# Fitting a helical minibinder to a DUF1311 protein

A surface that mixes oily side chains with exposed backbone and acidic groups poses a chemical problem: a binder must cover the nonpolar parts without stranding polar groups away from water. The site on this target, a DUF1311 domain-containing protein, combined methionine- and leucine-bearing helices with just such polar features.

Target sequence: MMLLSAIMPVAFMASGSAGVIKPDCTAPVTQTDMTICAVQDFNEADRLLNAQWKITAAHMKAIDEMAKEDDGDPTYFQALLNAQRAWLQYRDSHCMTVGFYARGGSMQPMLVALCRAELTQERTKQIKALTEQ

Starting 80-residue binder: NETVREKVEKFKEKFAGRVSNFLENGKTSEAKIALLASLEEESEKVLDAIDGVEDEDEKRELIGIHYRFMVKVLKALDRS

Computed backbone of the complex, before any changes:
């Protein structure tokens, strides 16, 4: 399932960065560069989430193969997928609200990117835990 | 006559104190909006001051110090 790629790959989320020279993120010289670096932190968090998603999704599909439930409820993978889709909507809407504390200012996109990165890191831990019992 | 390094450190001290006070004494939307507006304005002044530093190694060091502080503060405000 390609849910995470369908919900805005990191490159699409940072759509202004295509063809842009990447700043030195040890010392970003402008507010715009600081924002680009925060988006890059989100990009890395998203990459790691996608990697963990493949593991967790395979784990749930393996349970579905063994359990073969036919009770009208979602399969283990279907429930995981539904949760991930709801979480992605929550992440983007919540972080939009967080950014509104700096609405119209140069800090707004940086707040949004930092929020998205942190929630994405937390989600990776949550779905990893589903494989660990 | 204040050095640029002293301006960076005063900025960090001021906003570390303001963030601590916000977290301890009341997390109203109005207080957070005002804090972020002040942070944005004063951060631009700090970046302008750093841009005037002639020694490129010192300039890079001060930008890094400022950036890491900004990330720390914004993450704290995002969590609140």
């Amino acid at each position: 399932m390609m849910l995470l790629s369908a919900i805005m790959p990191v490159a699409f989320m940072a759509s202004g960065s295509a063809g842009v020279i990447k700043p030195d993120c040890t010392a970003p010289v402008t507010q715009t560069d600081m924002t680009i670096c925060a988006v890059q932190d989100f990009n890395e968090a998203d990459r790691l989430l996608n990697a963990q998603w493949k593991i967790t999704a395979a784990h749930m599909k393996a349970i579905d193969e063994m359990a073969k439930e036919d009770d009208g409820d979602p399969t283990y993978f279907q429930a995981l997928l539904n949760a991930q889709r709801a979480w992605l909507q929550y992440r983007d809407s919540h972080c939009m609200t967080v950014g509104f504390y700096a609405r119209g200012g140069s800090m707004q996109p940086m707040l949004v990117a930092l929020c998205r990165a942190e929630l994405t890191q937390e989600r990776t831990k949550q779905i990893k835990a589903l494989t660990e019992q | 006559n204040e050095t640029v390094r002293e301006k960076v450190e005063k900025f960090k001290e001021k906003f570390a104190g303001r963030v601590s006070n916000f977290l301890e004494n009341g997390k109203t939307s109005e207080a957070k909006i005002a804090l972020l507006a002040s942070l944005e304005e004063e951060s631009e002044k700090v970046l302008d001051a750093i841009d005037g530093v002639e020694d490129e190694d010192e300039k890079r060091e001060l930008i890094g110090i400022h950036y890491r502080f900004m990330v720390k503060v914004l993450k704290a405000l995002d969590r609140s």

All structures and binding outcomes here were computed, and none came from an assay. Each round mutated the incumbent, the best binder so far.

## Round 1: D51R

D51, on binder helix 2, had no steady target contact. Of the starting design and the D51R variant, the better predicted binder was the variant, which became the incumbent. R51 hydrogen-bonded to the backbone of target V29, probably because arginine offered the reach and donor groups that aspartate lacked.

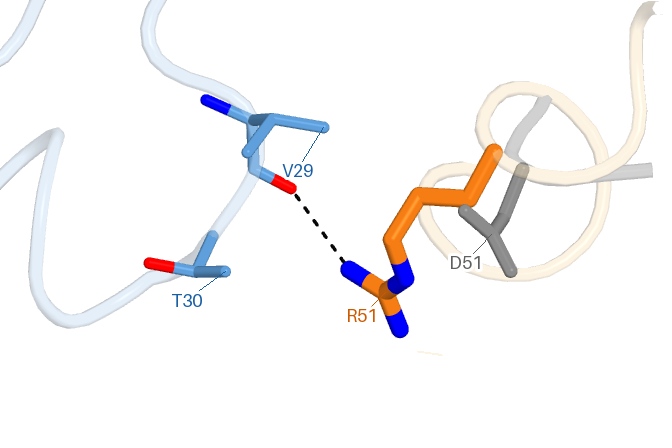
D51R beside target V29 and T30, with the old side chain gray, the new one orange and target residues blue. Throughout, dashed lines are the polar contacts of just the one model drawn; some don't hold up in repeat predictions, and the text doesn't count them.

## Round 2: L36Q

L36, on helix 2, lay against target Y101 and L111. L36Q made predicted binding much weaker and was discarded. The variant could not be placed reliably; a polar amide presumably suited this nonpolar patch poorly.

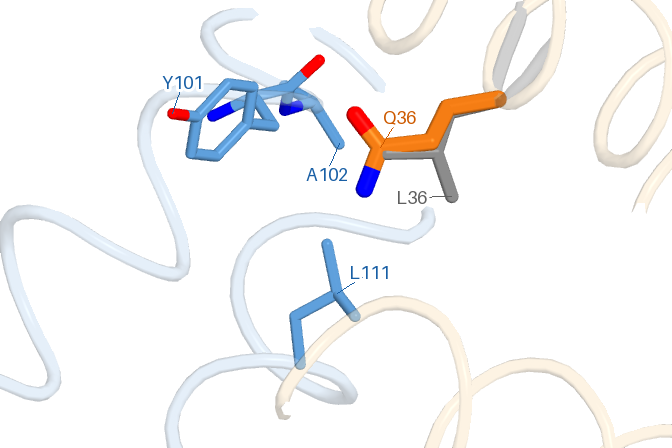
L36Q laid onto the earlier pose, with target Y101, A102 and L111.

## Round 3: I33S/E40G/Y67G

On helix 2, I33 touched target Y101, while E40 lay along target G105 to M107, hydrogen-bonding to the backbone and side chain of S106. On helix 3, Y67 met target P28, M34 and M110. I33S/E40G/Y67G left the modelled hold far looser, and the incumbent stayed. No dependable pose emerged. Shrinking these side chains probably removed too much interface, though no single mutation could be blamed.

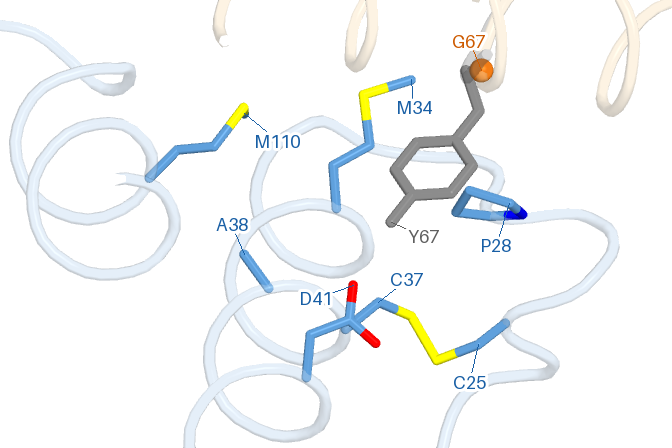
Y67G amid target residues including P28, M34 and M110.

## Round 4: L39M

L39, on helix 2, rested on target M107. L39M yielded a binder predicted to be about equivalent, and was not kept. M39 only grazed that residue, and binder M70 lost contact with target M34, apparently at little cost.

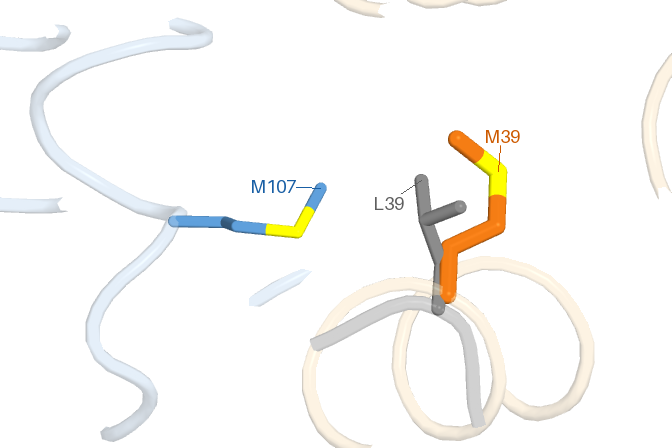
L39M beside target M107.

## Round 5: E40I/R51F/R60L

Binder E40 and R51 hydrogen-bonded to target S106 and V29, respectively. R60, on helix 3, formed a salt bridge with target D24 and a hydrogen bond with target T26. Between the incumbent and this variant, the prediction favored the incumbent by far. The variant had no convincing placement, plausibly because its nonpolar replacements could not supply those bonds.

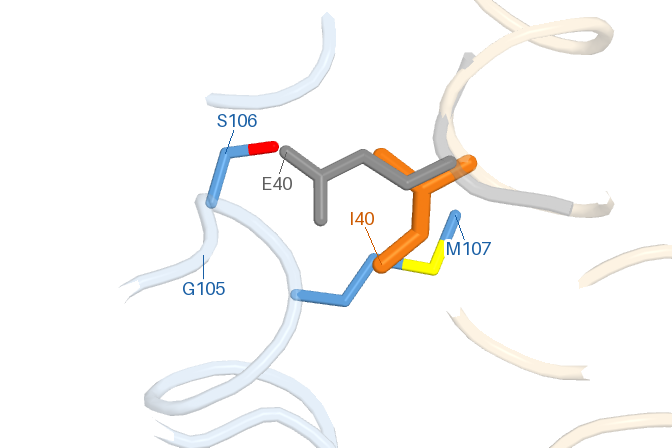
E40I laid onto the earlier pose, with target G105, S106 and M107.

## Round 6: L39I/E40D/R60V

Binder L39 touched target M107, E40 held the target's S106 loop, and R60 engaged target D24 and T26. L39I/E40D/R60V made computed binding weaker and was dropped. I39 lost steady contact, and V60 merely brushed target A27. D40 still bonded to target S106 and, like binder S43, gained a bond to target Q31. The losses apparently outweighed the gains, but their shares were unresolved.

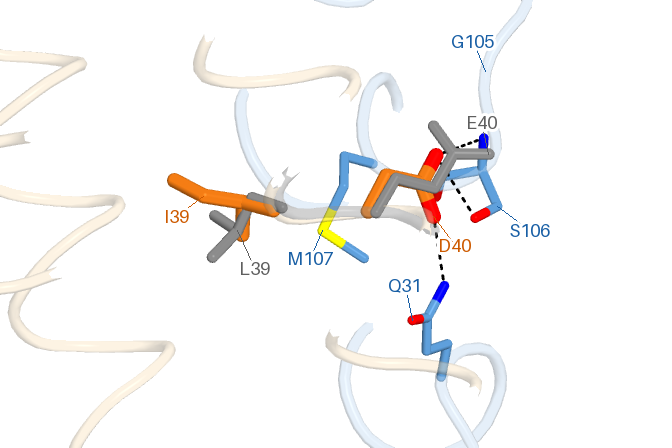
E40D and L39I with target Q31, G105, S106 and M107.

## Round 7: E40K

Binder E40 presented its carboxylate to target S106. E40K left the predicted hold far looser, so glutamate stayed. No reliable pose was found. Lysine's positive amine cannot accept hydrogen bonds, suggesting that this loop needed an acceptor.

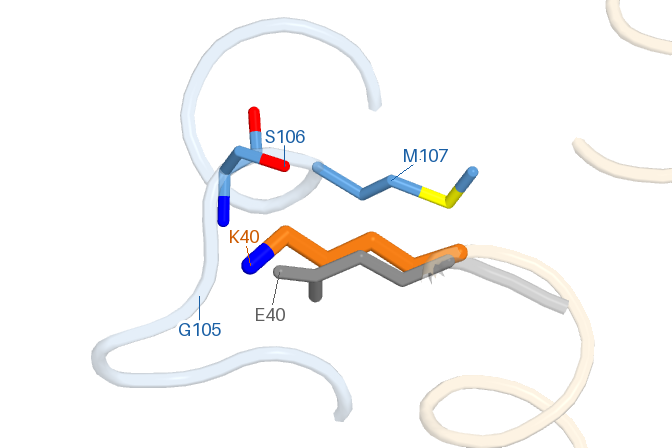
E40K laid onto the earlier pose, with target G105, S106 and M107.

## Round 8: D78I

D78, on helix 3, touched target V98. D78I yielded a tighter predicted binder, the new incumbent. I78 nestled against target L111, L114 and C115. Charged groups are costly to strip of water, so removing the carboxylate from these nonpolar surroundings may have been the benefit.

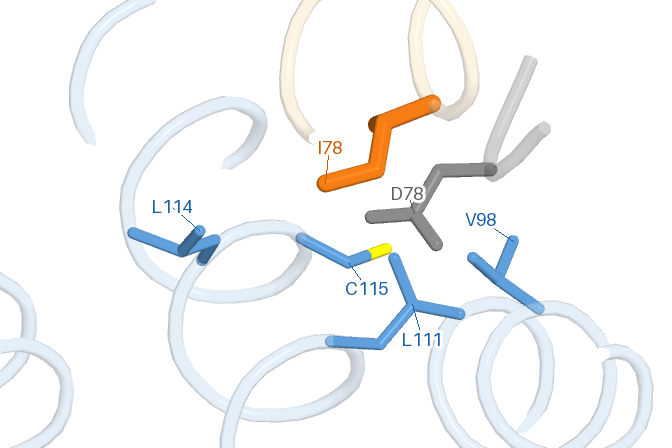
D78I with target V98, L111, L114 and C115.

## Round 9: I33V

Binder I33 leaned on target Y101. Of the incumbent and the I33V variant, neither was predicted to bind clearly better, so isoleucine stayed. Valine kept the contact, suggesting that the extra carbon was dispensable.

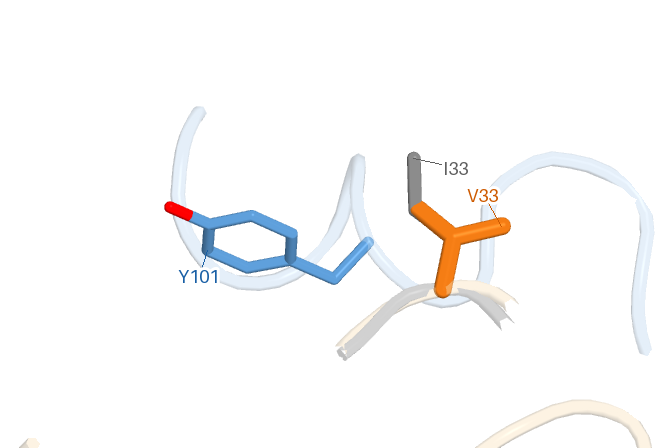
I33V beside target Y101.

## Round 10: Y67F

Binder Y67 covered target P28, M34 and M110. Y67F made no appreciable difference to modelled binding and was not adopted. Phenylalanine met the same residues, so the hydroxyl probably contributed little.

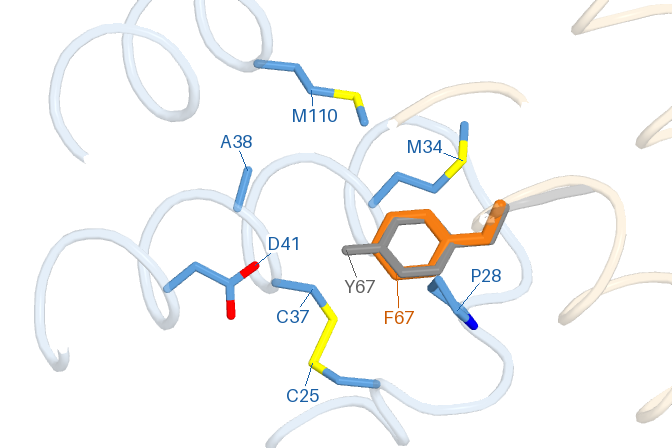
Y67F amid target residues including P28, M34 and M110.

## Round 11: I63L/M70I/L74M

Along helix 3, I63 touched target A27, P28 and V29; M70 touched target M107; and L74 touched target M107, M110, L111 and L114. I63L/M70I/L74M left the predicted hold tighter, and all three were carried forward.

L63 lost target P28, I70 added target M34 and M110, and M74 kept its predecessor's partners. Binder Y67 and V71 also reached target C37 and L114, respectively. The helix may have fitted the pliable methionine patch better, although no mutation could be credited alone.

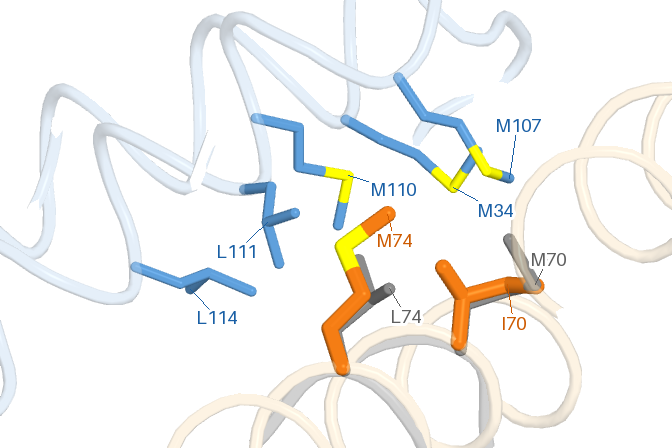
L74M and M70I with target M34, M107, M110, L111 and L114.

## Round 12: I78S

Binder I78 sat against target L111, L114 and C115. I78S yielded a binder computed to be roughly equivalent, and isoleucine remained. Serine only skimmed target V98, L111 and C115, while binder K75 reached target E118. This tolerance suggested that D78I owed more to losing the aspartate than to adding bulk.

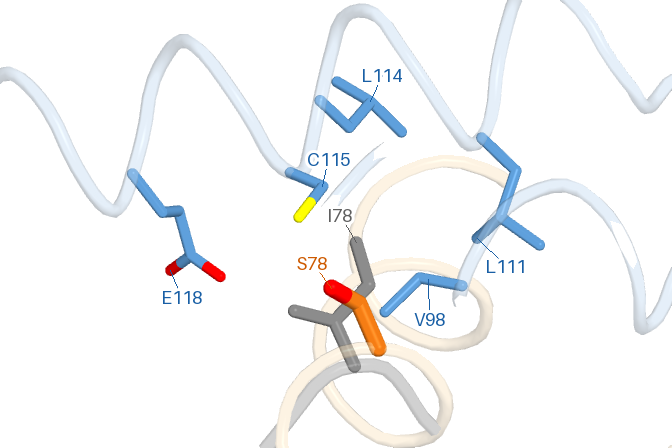
I78S with target V98, L111, L114, C115 and E118.

## Round 13: R60H

Binder R60 now rested on target A27. Neither the incumbent nor the R60H variant was the clearly better predicted binder, and arginine stayed. Histidine added hydrogen bonds to target D24 and T26, but binder E40 lost one to target S106, perhaps offsetting the gain.

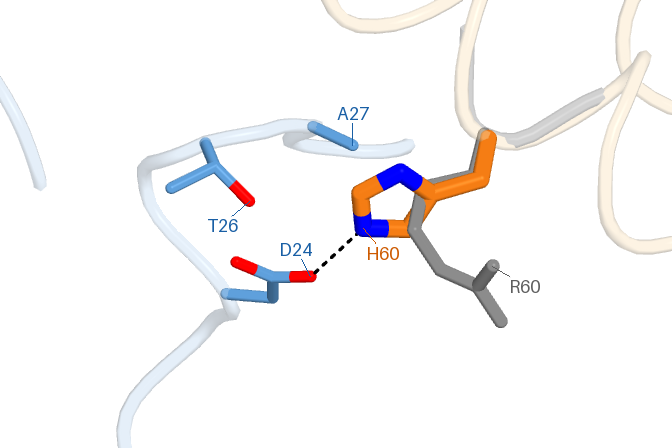
R60H with target D24, T26 and A27.

## Round 14: I33L

Binder I33 still contacted target Y101. I33L made expected binding essentially no different and was set aside. Leucine kept the contact; binder S29 gained a hydrogen bond to that tyrosine, while E40 lost one to target S106. Position 33 seemed indifferent to aliphatic shape.

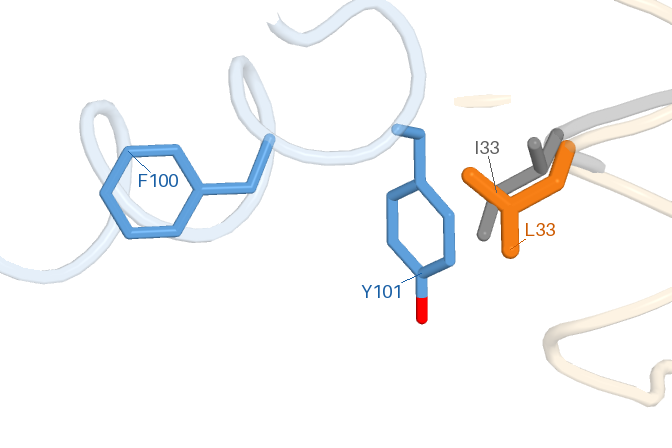
I33L beside target F100 and Y101.

## Round 15: L63A

Binder L63 touched target A27 and V29. L63A left the modelled hold about as it was, and the incumbent stood. Alanine retained only target A27, but binder L47 reached target V29, possibly compensating.

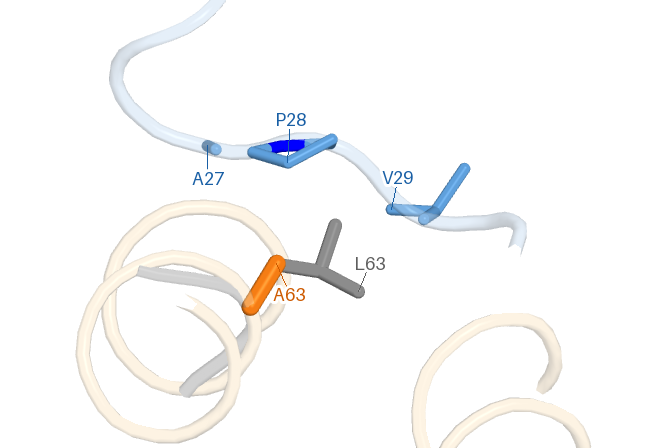
L63A with target A27, P28 and V29.

## Round 16: K32A

K32, on helix 2, lay against target Y101. K32A yielded a binder of similar predicted strength and was not retained. Alanine still touched the tyrosine, so lysine's charge and length appeared unnecessary.

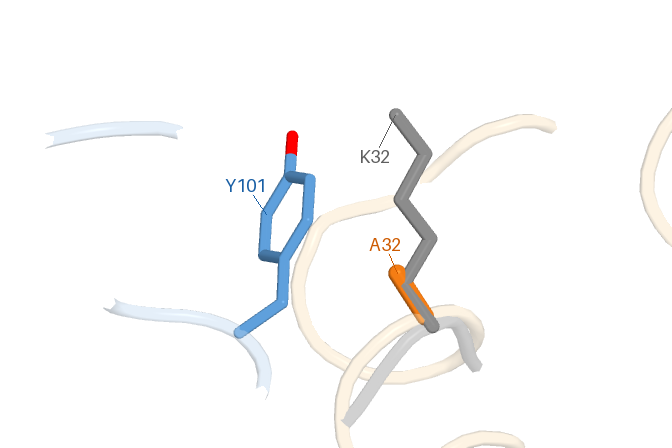
K32A beside target Y101.

## Round 17: S43V

S43, on helix 2, made glancing contact with target M34 and M107. Between the incumbent and S43V, the prediction favored neither, so serine stayed. Valine met target Q31 and binder E44 hydrogen-bonded to it, but binder I70 lost target M107 and M110, possibly an even trade.

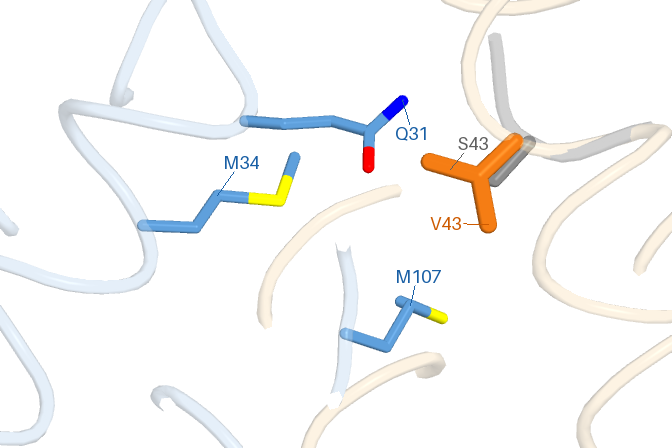
S43V with target Q31, M34 and M107.

## Round 18: K32I

Binder K32 again started against target Y101. K32I made computed binding about the same and was not kept. Isoleucine preserved the contact, as alanine had, suggesting a permissive position.

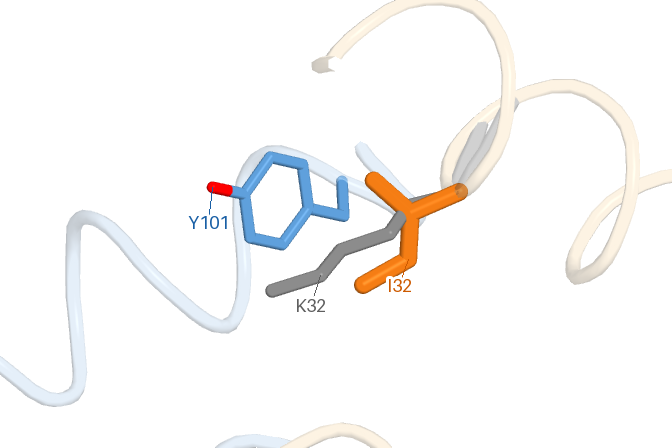
K32I beside target Y101.

## D51R/I63L/M70I/L74M/D78I and what the target wants

The best design was the incumbent from round 11, predicted to bind far better than the start, with a confidently modelled interface.

Final sequence: NETVREKVEKFKEKFAGRVSNFLENGKTSEAKIALLASLEEESEKVLDAIRGVEDEDEKRELLGIHYRFIVKVMKALIRS

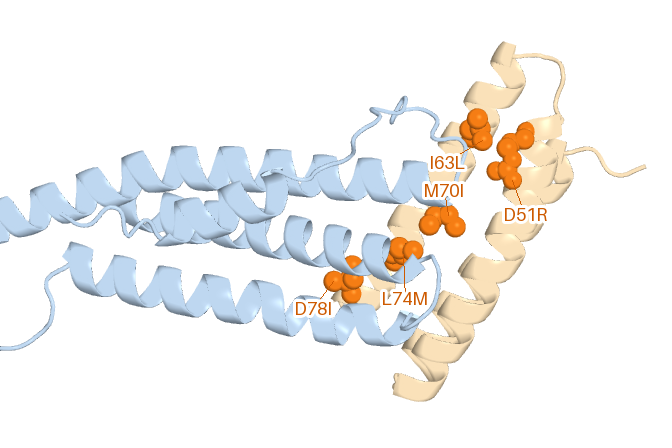
The final complex, with the target pale blue, the binder pale orange and side chains differing from the start as orange spheres.

The predictions favored a nonpolar binder face with well-placed polar anchors. Single mutations supported leucine at 36 against target Y101, glutamate at 40 for the target's S106 loop, arginine at 51 for the backbone of target V29, and an uncharged residue at 78. Across the target's methionine patch, the models favored an aromatic ring at 67 with isoleucine at 70 and methionine at 74, though that evidence came largely from combined mutations.

Binder positions 32, 33, 39, 43, 60 and 63 tolerated the single substitutions tried. The predictions argued against a polar amide at 36, a positive charge at 40, aspartate at 51 or 78, and stripping several interface contacts at once.